Nanobody edits against a DUF3562 domain

A helical surface that mixes leucines and valines with charged side chains poses an awkward problem. A binder gains by covering the greasy parts, but it pays for every charge it buries without a partner. That is the situation on this DUF3562 domain-containing protein from Micrococcales, and the binder here is a nanobody.

Target sequence: MSLEEELKAVAKVVDRLAERFPHIPRASIERAVLDEHTALDGSPIRDFVPVLVERGARGRLRGHAASGDA

Starting nanobody: QVQLVESGGGLVQAGGSLRLSCAASGSIFNVIAMGWYRQAPGKQRELVAAIFRGGRTDYADSVKGRFTISRDNAKNTVYLQMNSLKPGDTAVYYCNLVPFADGGFNGYWGQGTQVTVSS

Backbone model:
């Protein structure tokens, strides 16, 4: 996976999560994605990074949504 | 507002070196990476080097081993050291924040800095 391909895939994760959690501000979704991506900087295998980022960010956002009243 | 100013370009013979600077005037927070892009006439702008929030660096294959991106957090400045330059590296070089798709925070393209590599 090339540098640009990884970055584009991570950006698409934000778009997908925004659709799934329409009540969560996009900035919060971006923060969750950014934190998960940063946690994977040490990974030598990059091909699974977008999948792992999406899974981790989704888990964080489910916790966030479960605590909200909206 | 964030302003990004590129500098350090010039005319250099093939095999030579240049160091580009990208000075930011303003807060650069919550970005996935800061990157150097280049655009030659008639070509699409391409990302050639990035430095991620955590410090990891990565490069386009065409520049690996020749270019080094680095960051000075105290000066809020990103550098691109370009060694073993080739005529094919001739382009306008831009620094920018590497955006999330909508994060919408990047309509900033500076004037860029011209790098011309003579054979």
């Amino acid at each position: 996976m090339s540098l640009e391909e990884e970055l584009k895939a991570v950006a698409k994760v934000v778009d997908r999560l925004a659709e799934r959690f329409p009540h969560i501000p996009r900035a919060s979704i971006e923060r969750a994605v950014l934190d998960e991506h940063t946690a994977l900087d040490g990974s030598p295998i990059r091909d699974f990074v977008p999948v792992l980022v999406e899974r981790g960010a989704r888990g964080r956002l489910r916790g966030h949504a479960a605590s909200g009243d909206a | 507002q964030v302003q990004l100013v590129e500098s350090g370009g010039g005319l250099v013979q093939a095999g030579g070196s240049l160091r580009l600077s990208c000075a930011a005037s303003g807060s650069i927070f919550n970005v996935i990476a800061m990157g150097w892009y280049r655009q030659a006439p008639g070509k699409q702008r391409e990302l050639v080097a990035a430095i991620f929030r955590g410090g990891r660096t990565d490069y386009a294959d065409s520049v690996k081993g020749r270019f080094t991106i680095s960051r000075d957090n105290a000066k809020n400045t990103v550098y691109l050291q370009m060694n073993s330059l080739k005529p094919g590296d001739t382009a306008v070089y831009y620094c920018n924040l590497v955006p999330f798709a909508d994060g919408g925070f990047n309509g900033y393209w500076g004037q860029g800095t011209q790098v011309t590599v003579s054979s």

However plausible they look, all the structures and binding effects below are computed, and none has been measured. Numbering runs sequentially along each chain, with no antibody scheme, and every edit is to the nanobody. The starting design has no convincing bound pose, and it serves as the best design so far until something beats it.

1. Think of A33T in CDR1 plus D102G in CDR3 as roughly neutral for predicted binding. The new T33 only grazes the target's L3 and L7, and G102 only brushes its D15, R26 and E30. Removing an aspartate near acidic residues seems sensible, but the pair gives little grip and is not kept.

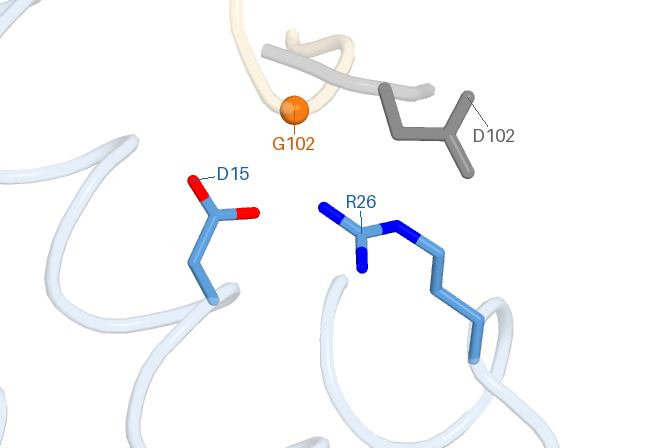
D102G near target D15 and R26, with the old side chain gray, the new one orange and target residues blue, as in all the close-ups. Throughout, dashed lines are the polar contacts of just the one model drawn; the text counts only contacts that most of the models share.

2. For the variant with D58E in CDR2 and F100L and D102G in CDR3, predicted affinity rises sharply. A defined pose appears, with L100 in a mostly hydrophobic patch formed by the target's V10, V14, E30, V33 and L34. E58 rests against the target's L3, while G102 makes no lasting contact. Burying leucine among aliphatic side chains plausibly helps, though no single edit can take the credit. All three carry forward.

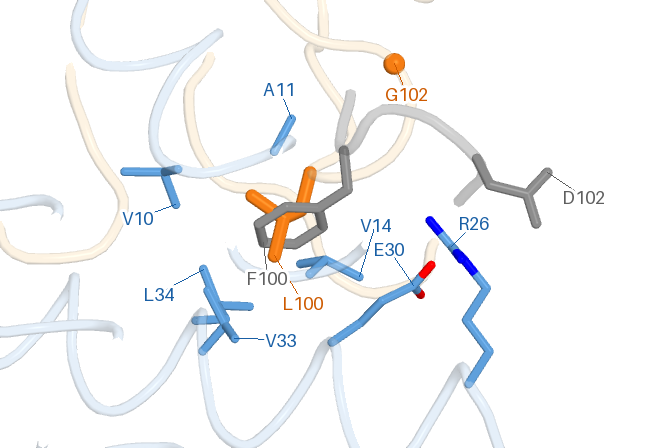
F100L and D102G with target V10, V14, E30, V33 and L34.

3. L100F with F105L, both in CDR3, is predicted to disfavor complex formation. F100 occupies the same patch as the leucine but loses the target's V14, and L105 keeps the target's L7 while giving up L3. The thinner hydrophobic contact may outweigh a new hydrogen bond from the binder's R53 to the backbone of target L34. Both edits are dropped.

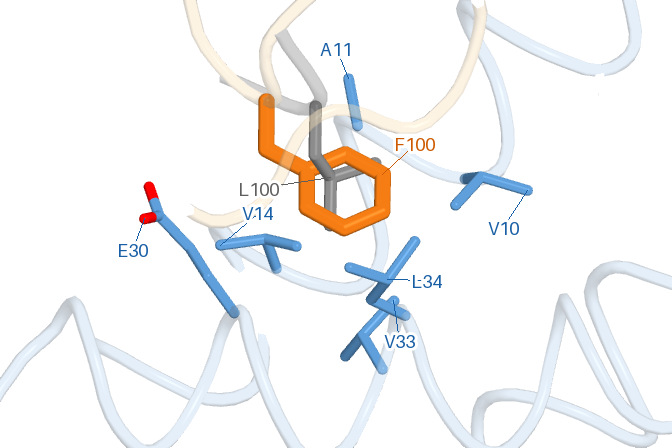
L100F with target V10, V14, E30, V33 and L34.

4. The expected effect of I32V in CDR1 with F52L and G54D in CDR2 is that binding gets much weaker. The model no longer settles on a pose. I32 had lain against the target's L7, L34 and H37, and F52 against its L3, L7 and H37, so both edits shrink side chains that cover hydrophobic surface. G54D also puts an acid where the backbone had hydrogen-bonded to the target's D41, inviting repulsion. Any of these could be responsible.

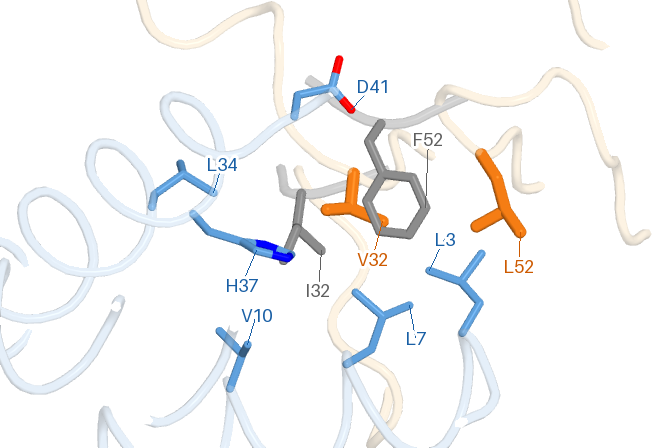
I32V and F52L with target L3, L7, L34 and H37.

5. Placing A33T in CDR1 and F105I in CDR3 is predicted to favor binding. T33 reaches the target's L7, which alanine did not steadily touch, and I105 trades the target's L3 for A11 while keeping L7. The binder's G103 gains a backbone hydrogen bond to target D15, although its N30 and L100 lose contact with target E30. The two branched side chains may fit this helix better. This becomes the best design so far.

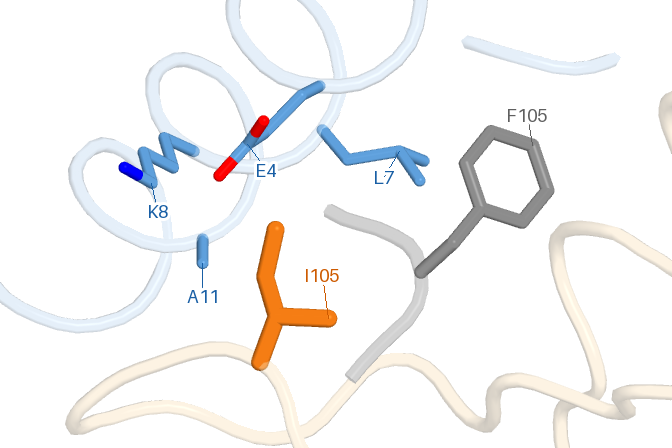
F105I with target E4, L7, K8 and A11, the old binder laid onto the new pose.

6. Think of G102V plus I105D in CDR3 as a predicted downgrade. Neither new residue holds a steady contact, whereas I105 had covered the target's L7 and A11 and G102 had skimmed the surface. The binder's N30 and L100 regain target E30, but its G103 loses the bond to D15. Aspartate is a poor partner for leucine and alanine, which makes it a reasonable suspect, though the valine may contribute.

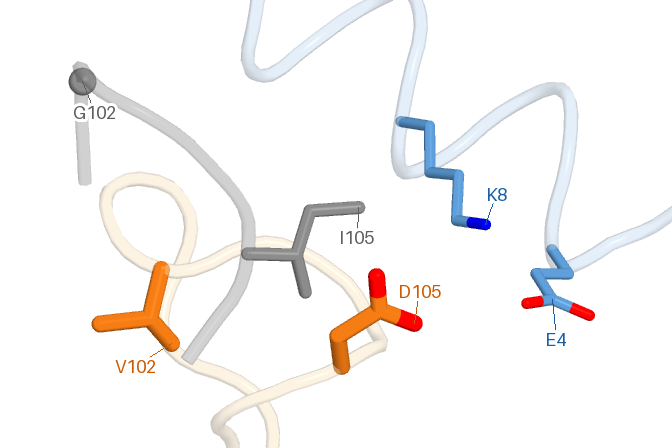
G102V and I105D with target E4 and K8, the old binder laid onto the new pose.

7. With L100F alone, predicted affinity falls relative to the best design so far. The ring keeps the leucine's partners, target V10, V14, V33 and L34, and adds E30, while the binder's G103 loses its bond to target D15. Phenylalanine evidently can occupy the patch, so the cost may lie in how this version of the loop accommodates it. L100 stays.

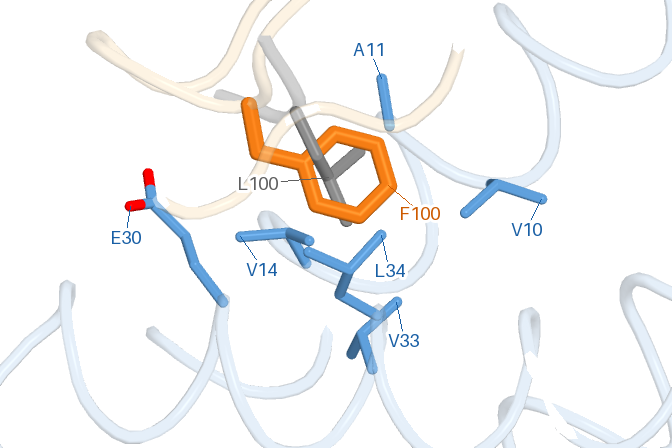
L100F with target V10, A11, V14, E30, V33 and L34.

8. N30G in CDR1 with R53N and G54S in CDR2 is expected to disfavor complex formation strongly. No reliable pose remains. N30 and R53 had both leaned on the target's L34. R53 had also formed a salt bridge with its D35 and a hydrogen bond with T38, despite sitting near the target's positive R31. Asparagine lacks that reach and charge, and serine may disturb the G54 turn that bonds to target D41.

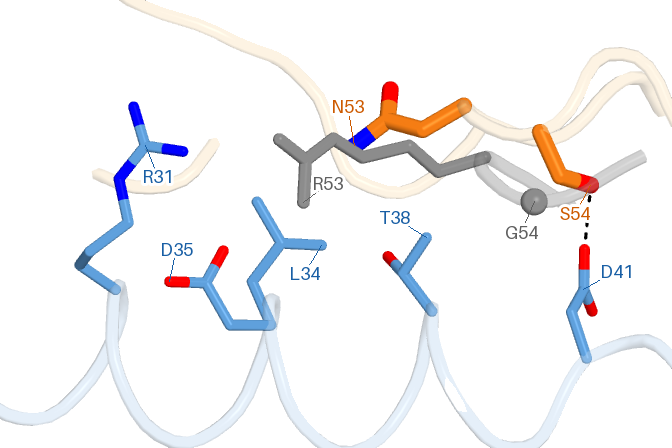
R53N and G54S with target R31, L34, D35, T38 and D41.

9. The likely effect of N30E in CDR1 with G54A and R56W in CDR2 is that predicted binding gets far weaker. Again the pose dissolves. R56 had lain along the target's D41 and R46, and tryptophan removes the like-charge pairing with R46 but also any attraction to D41. N30E brings a charge to the residue touching target L34. Even alanine could strain a turn built on glycine, but these effects cannot be separated.

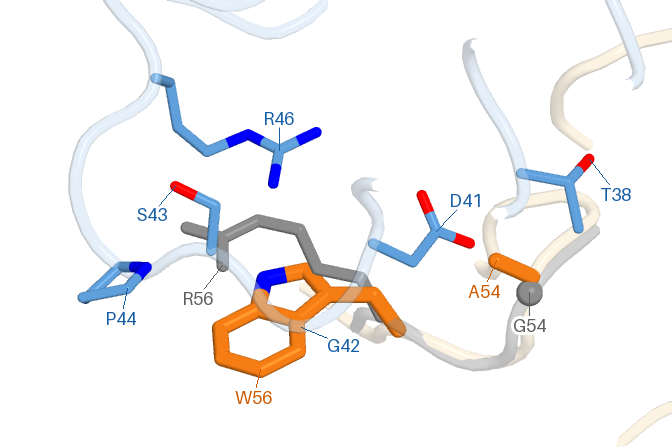
R56W and G54A with target D41, S43, P44 and R46, the variant laid onto the earlier pose.

10. Within CDR2, the combination of F52Y, R53V and R56T is predicted to disfavor binding heavily. The nanobody has no dependable placement. Tyrosine adds a hydroxyl to the ring that met the target's L3 and H37. The other edits strip two positive charges from a loop facing the target's D35 and D41, which may be costly beside so acidic a surface.

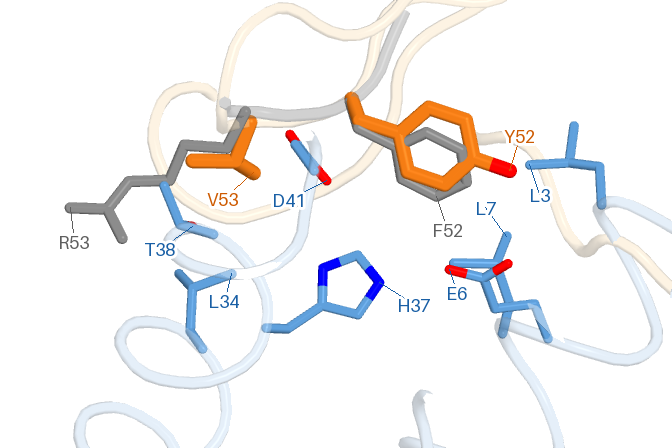
F52Y and R53V with target L3, L34, H37, T38 and D41, the variant laid onto the earlier pose.

11. Think of I32E in CDR1 as a major downgrade to predicted binding. This edit is enough by itself to abolish the pose. Isoleucine had nestled among the target's L7, L34 and H37, and a carboxylate there would presumably shed its water with little compensation.

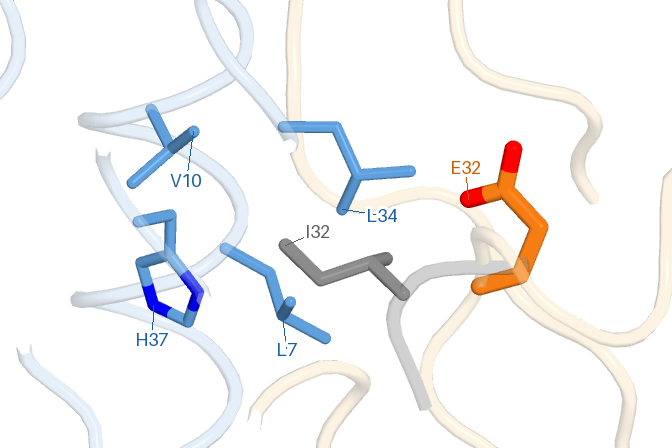
I32E with target L7, V10, L34 and H37, the variant laid onto the earlier pose.

12. For the variant with R53I in CDR2 and G102P and I105D in CDR3, predicted affinity drops. I53 still touches the target's L34 but loses D35 and T38, and the binder's G54 and G55 lose their backbone bonds to target D41. D105 again finds no partner in place of L7 and A11. P102 meets the target's R26, and the binder's N30 and L100 regain E30, apparently without making up the difference. The pose survives, so R53 is not indispensable for docking.

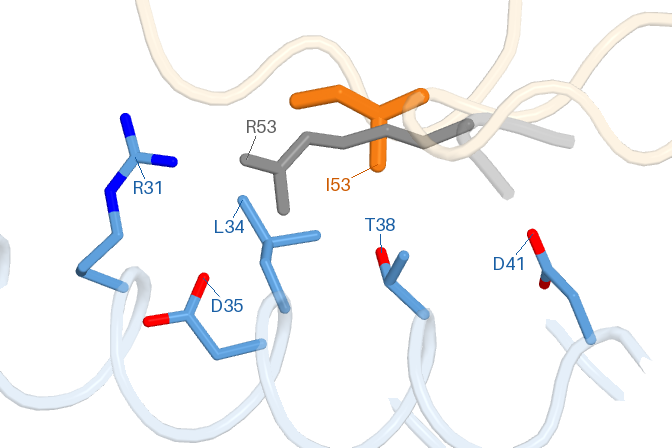
R53I with target R31, L34, D35, T38 and D41.

13. P99A in CDR3 is predicted to favor complex formation. Neither proline nor alanine touches the target steadily, so the effect appears indirect: releasing proline's backbone constraint may let the nanobody seat differently. Its framework Y37 gains a hydrogen bond to target E4, its F52 reaches D41 and its V98 reaches L7. The bond from binder G103 to target D15 disappears, so that bond is not required for a gain. P99A is carried forward.

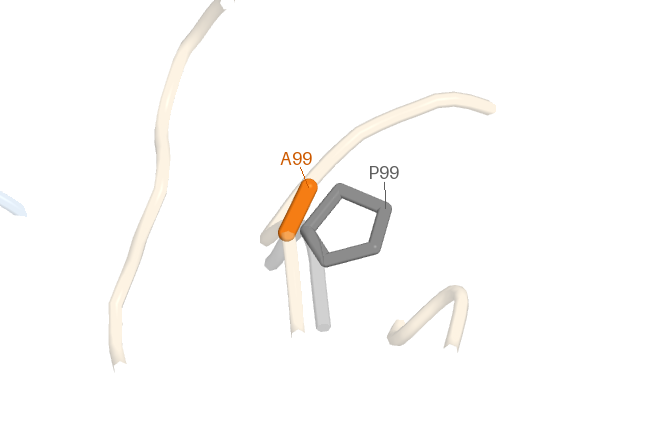
P99A, with no target residue close enough to be drawn.

14. The computed effect of I32A in CDR1 with G103L and I105N in CDR3 is a steep weakening of binding. No credible pose is left. Alanine cannot fill the isoleucine's space among target L7, L34 and H37, and asparagine puts a polar group where I105 met target A11. Leucine replaces a glycine whose backbone had by now bonded to target E30. Each is a plausible liability.

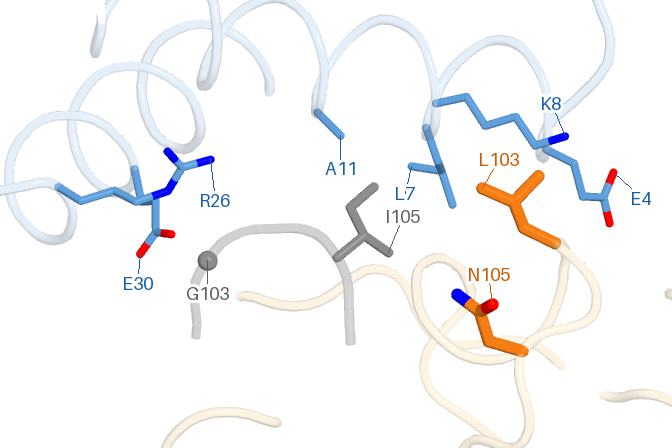
G103L and I105N with target L7, A11, R26 and E30, the variant laid onto the earlier pose.

15. I105M within CDR3 has an essentially neutral influence on predicted binding. Methionine touches the target's L7 as well as A11, where isoleucine now reaches only A11. A flexible nonpolar chain seems to be tolerated, but the extra contact brings no clear benefit, and I105 stays.

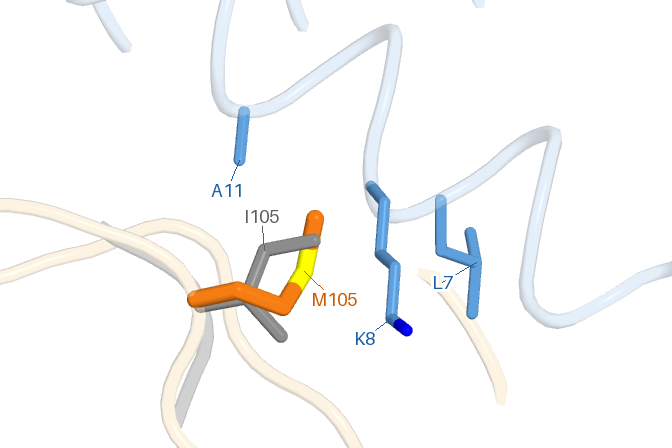
I105M with target L7, K8 and A11.

16. Think of T33A in CDR1 plus L100F and I105F in CDR3 as a large predicted downgrade. A33 loses threonine's light touch on target L3 and L7, F100 adds target V10, and F105 shifts from target A11 to L7 and K8. The contact between binder F52 and target D41 goes too, as do the hydrogen bonds from binder Y37 to target E4 and from binder R56 to the target's S43 backbone. Two rings in this loop may unseat the rest of the nanobody.

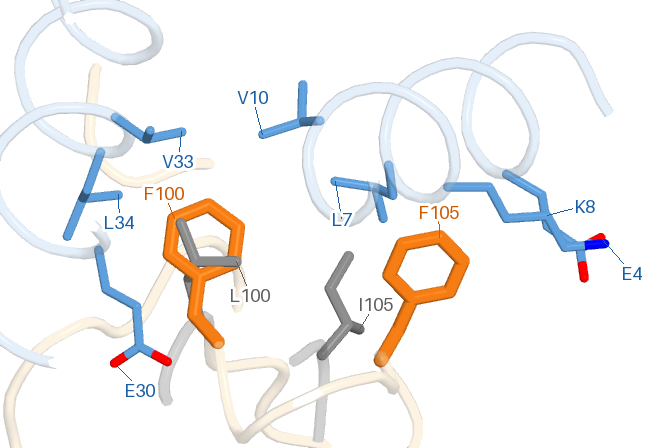
L100F and I105F with target L7, K8, V10, V33 and L34.

17. For the variant with N30S in CDR1 and A101I and G103F in CDR3, predicted affinity falls a long way. S30 retains only a faint contact with target L34, and I101 grazes target E30 just as alanine did. F103 lies against the target's R26 and loses glycine's backbone bond to E30, while the binder's G102 gains backbone bonds to both. These contacts don't explain so large a loss.

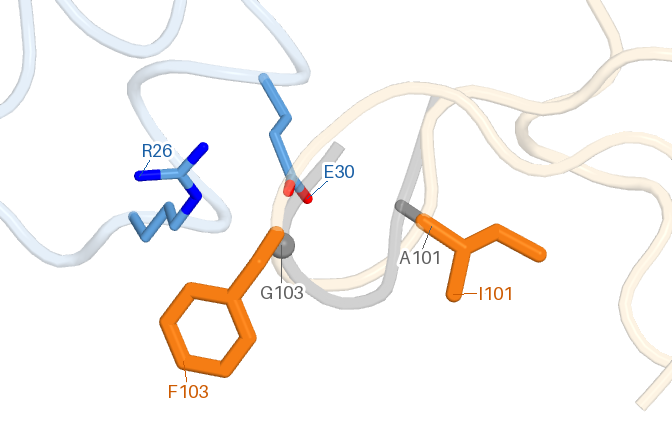
G103F and A101I with target R26 and E30.

18. F52H and R56E in CDR2 with A101K in CDR3 are expected to disfavor complex formation severely. The bound arrangement becomes uncertain. Histidine is smaller and more polar than the ring that spanned target L3, H37 and D41. Glutamate might suit the target's R46, but it would face D41 and cannot replace arginine's hydrogen bond to the S43 backbone. Any attraction between K101 and target E30 fails to rescue the design.

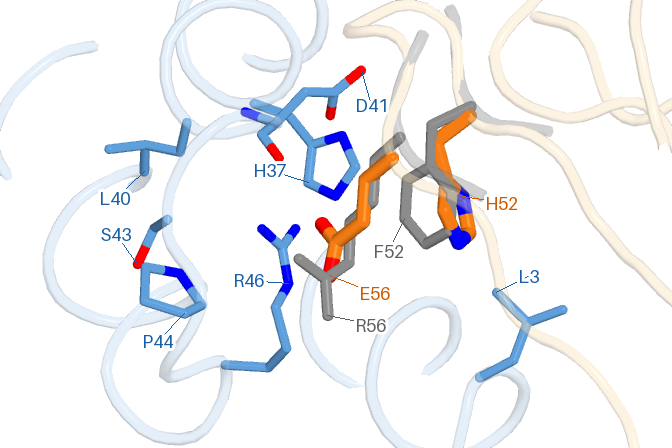
F52H and R56E with target L3, H37, D41, S43 and R46, the variant laid onto the earlier pose.

19. The predicted effect of L100F, I105M and N106Q, all in CDR3, is that binding gets stronger. F100 keeps the leucine's partners, target V14, E30, V33 and L34, while M105 extends from target A11 to L7 and V10. Position 106 makes no steady contact before or after. The backbone bond to target E30 passes from binder G103 to G102, and binder I32 loses target L7. L100F alone was unfavorable in an earlier background and I105M alone was neutral, so the gain probably depends on the combination or its context. All three are kept.

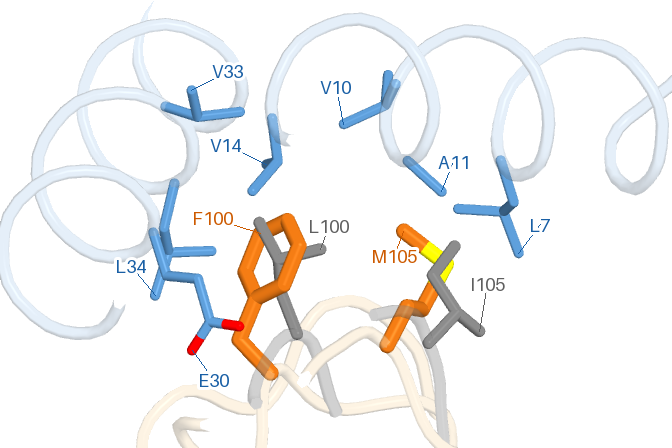
L100F and I105M with target L7, V10, A11, V14, E30, V33 and L34.

Design 19 is the best overall, with a confidently modelled interface and far better predicted binding than the start. It carries A33T, D58E, P99A, D102G, F105M and N106Q, with position 100 back at its original phenylalanine.

Final nanobody: QVQLVESGGGLVQAGGSLRLSCAASGSIFNVITMGWYRQAPGKQRELVAAIFRGGRTEYADSVKGRFTISRDNAKNTVYLQMNSLKPGDTAVYYCNLVAFAGGGMQGYWGQGTQVTVSS

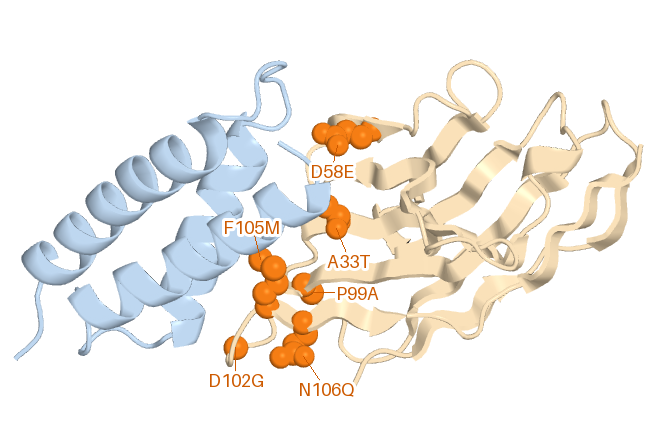
The whole final complex, with the target pale blue, the binder pale orange and side chains that differ from the start as orange spheres.

So what does this target want? The predictions favor nonpolar cover for its helices. Binder position 100 needs a large hydrophobe against target V14, V33 and L34, with leucine or phenylalanine preferred according to the surrounding loop. Position 105 suits methionine or isoleucine near target L7 and A11. The binder's V98 adds cover on target L7, and its L47 and F52 on L3.

Around that core, the predictions favor polar contacts with the target's acids. The binder's G54 and G55 offer their backbones to target D41, its G102 and G104 do the same for E30, and its Y37 bonds to E4. Its R53 lies along target L34 and T38, and its R56 bonds to the S43 backbone. Alanine is preferred over proline at binder position 99, apparently for the loop's sake.

The predictions argue against an acid at binder position 32 and against aspartate or asparagine at 105. They also favor leaving the binder's N30, I32, F52, R53, G54, R56 and G103 alone. Every design that changed one of them fared worse, although only I32E was tested by itself.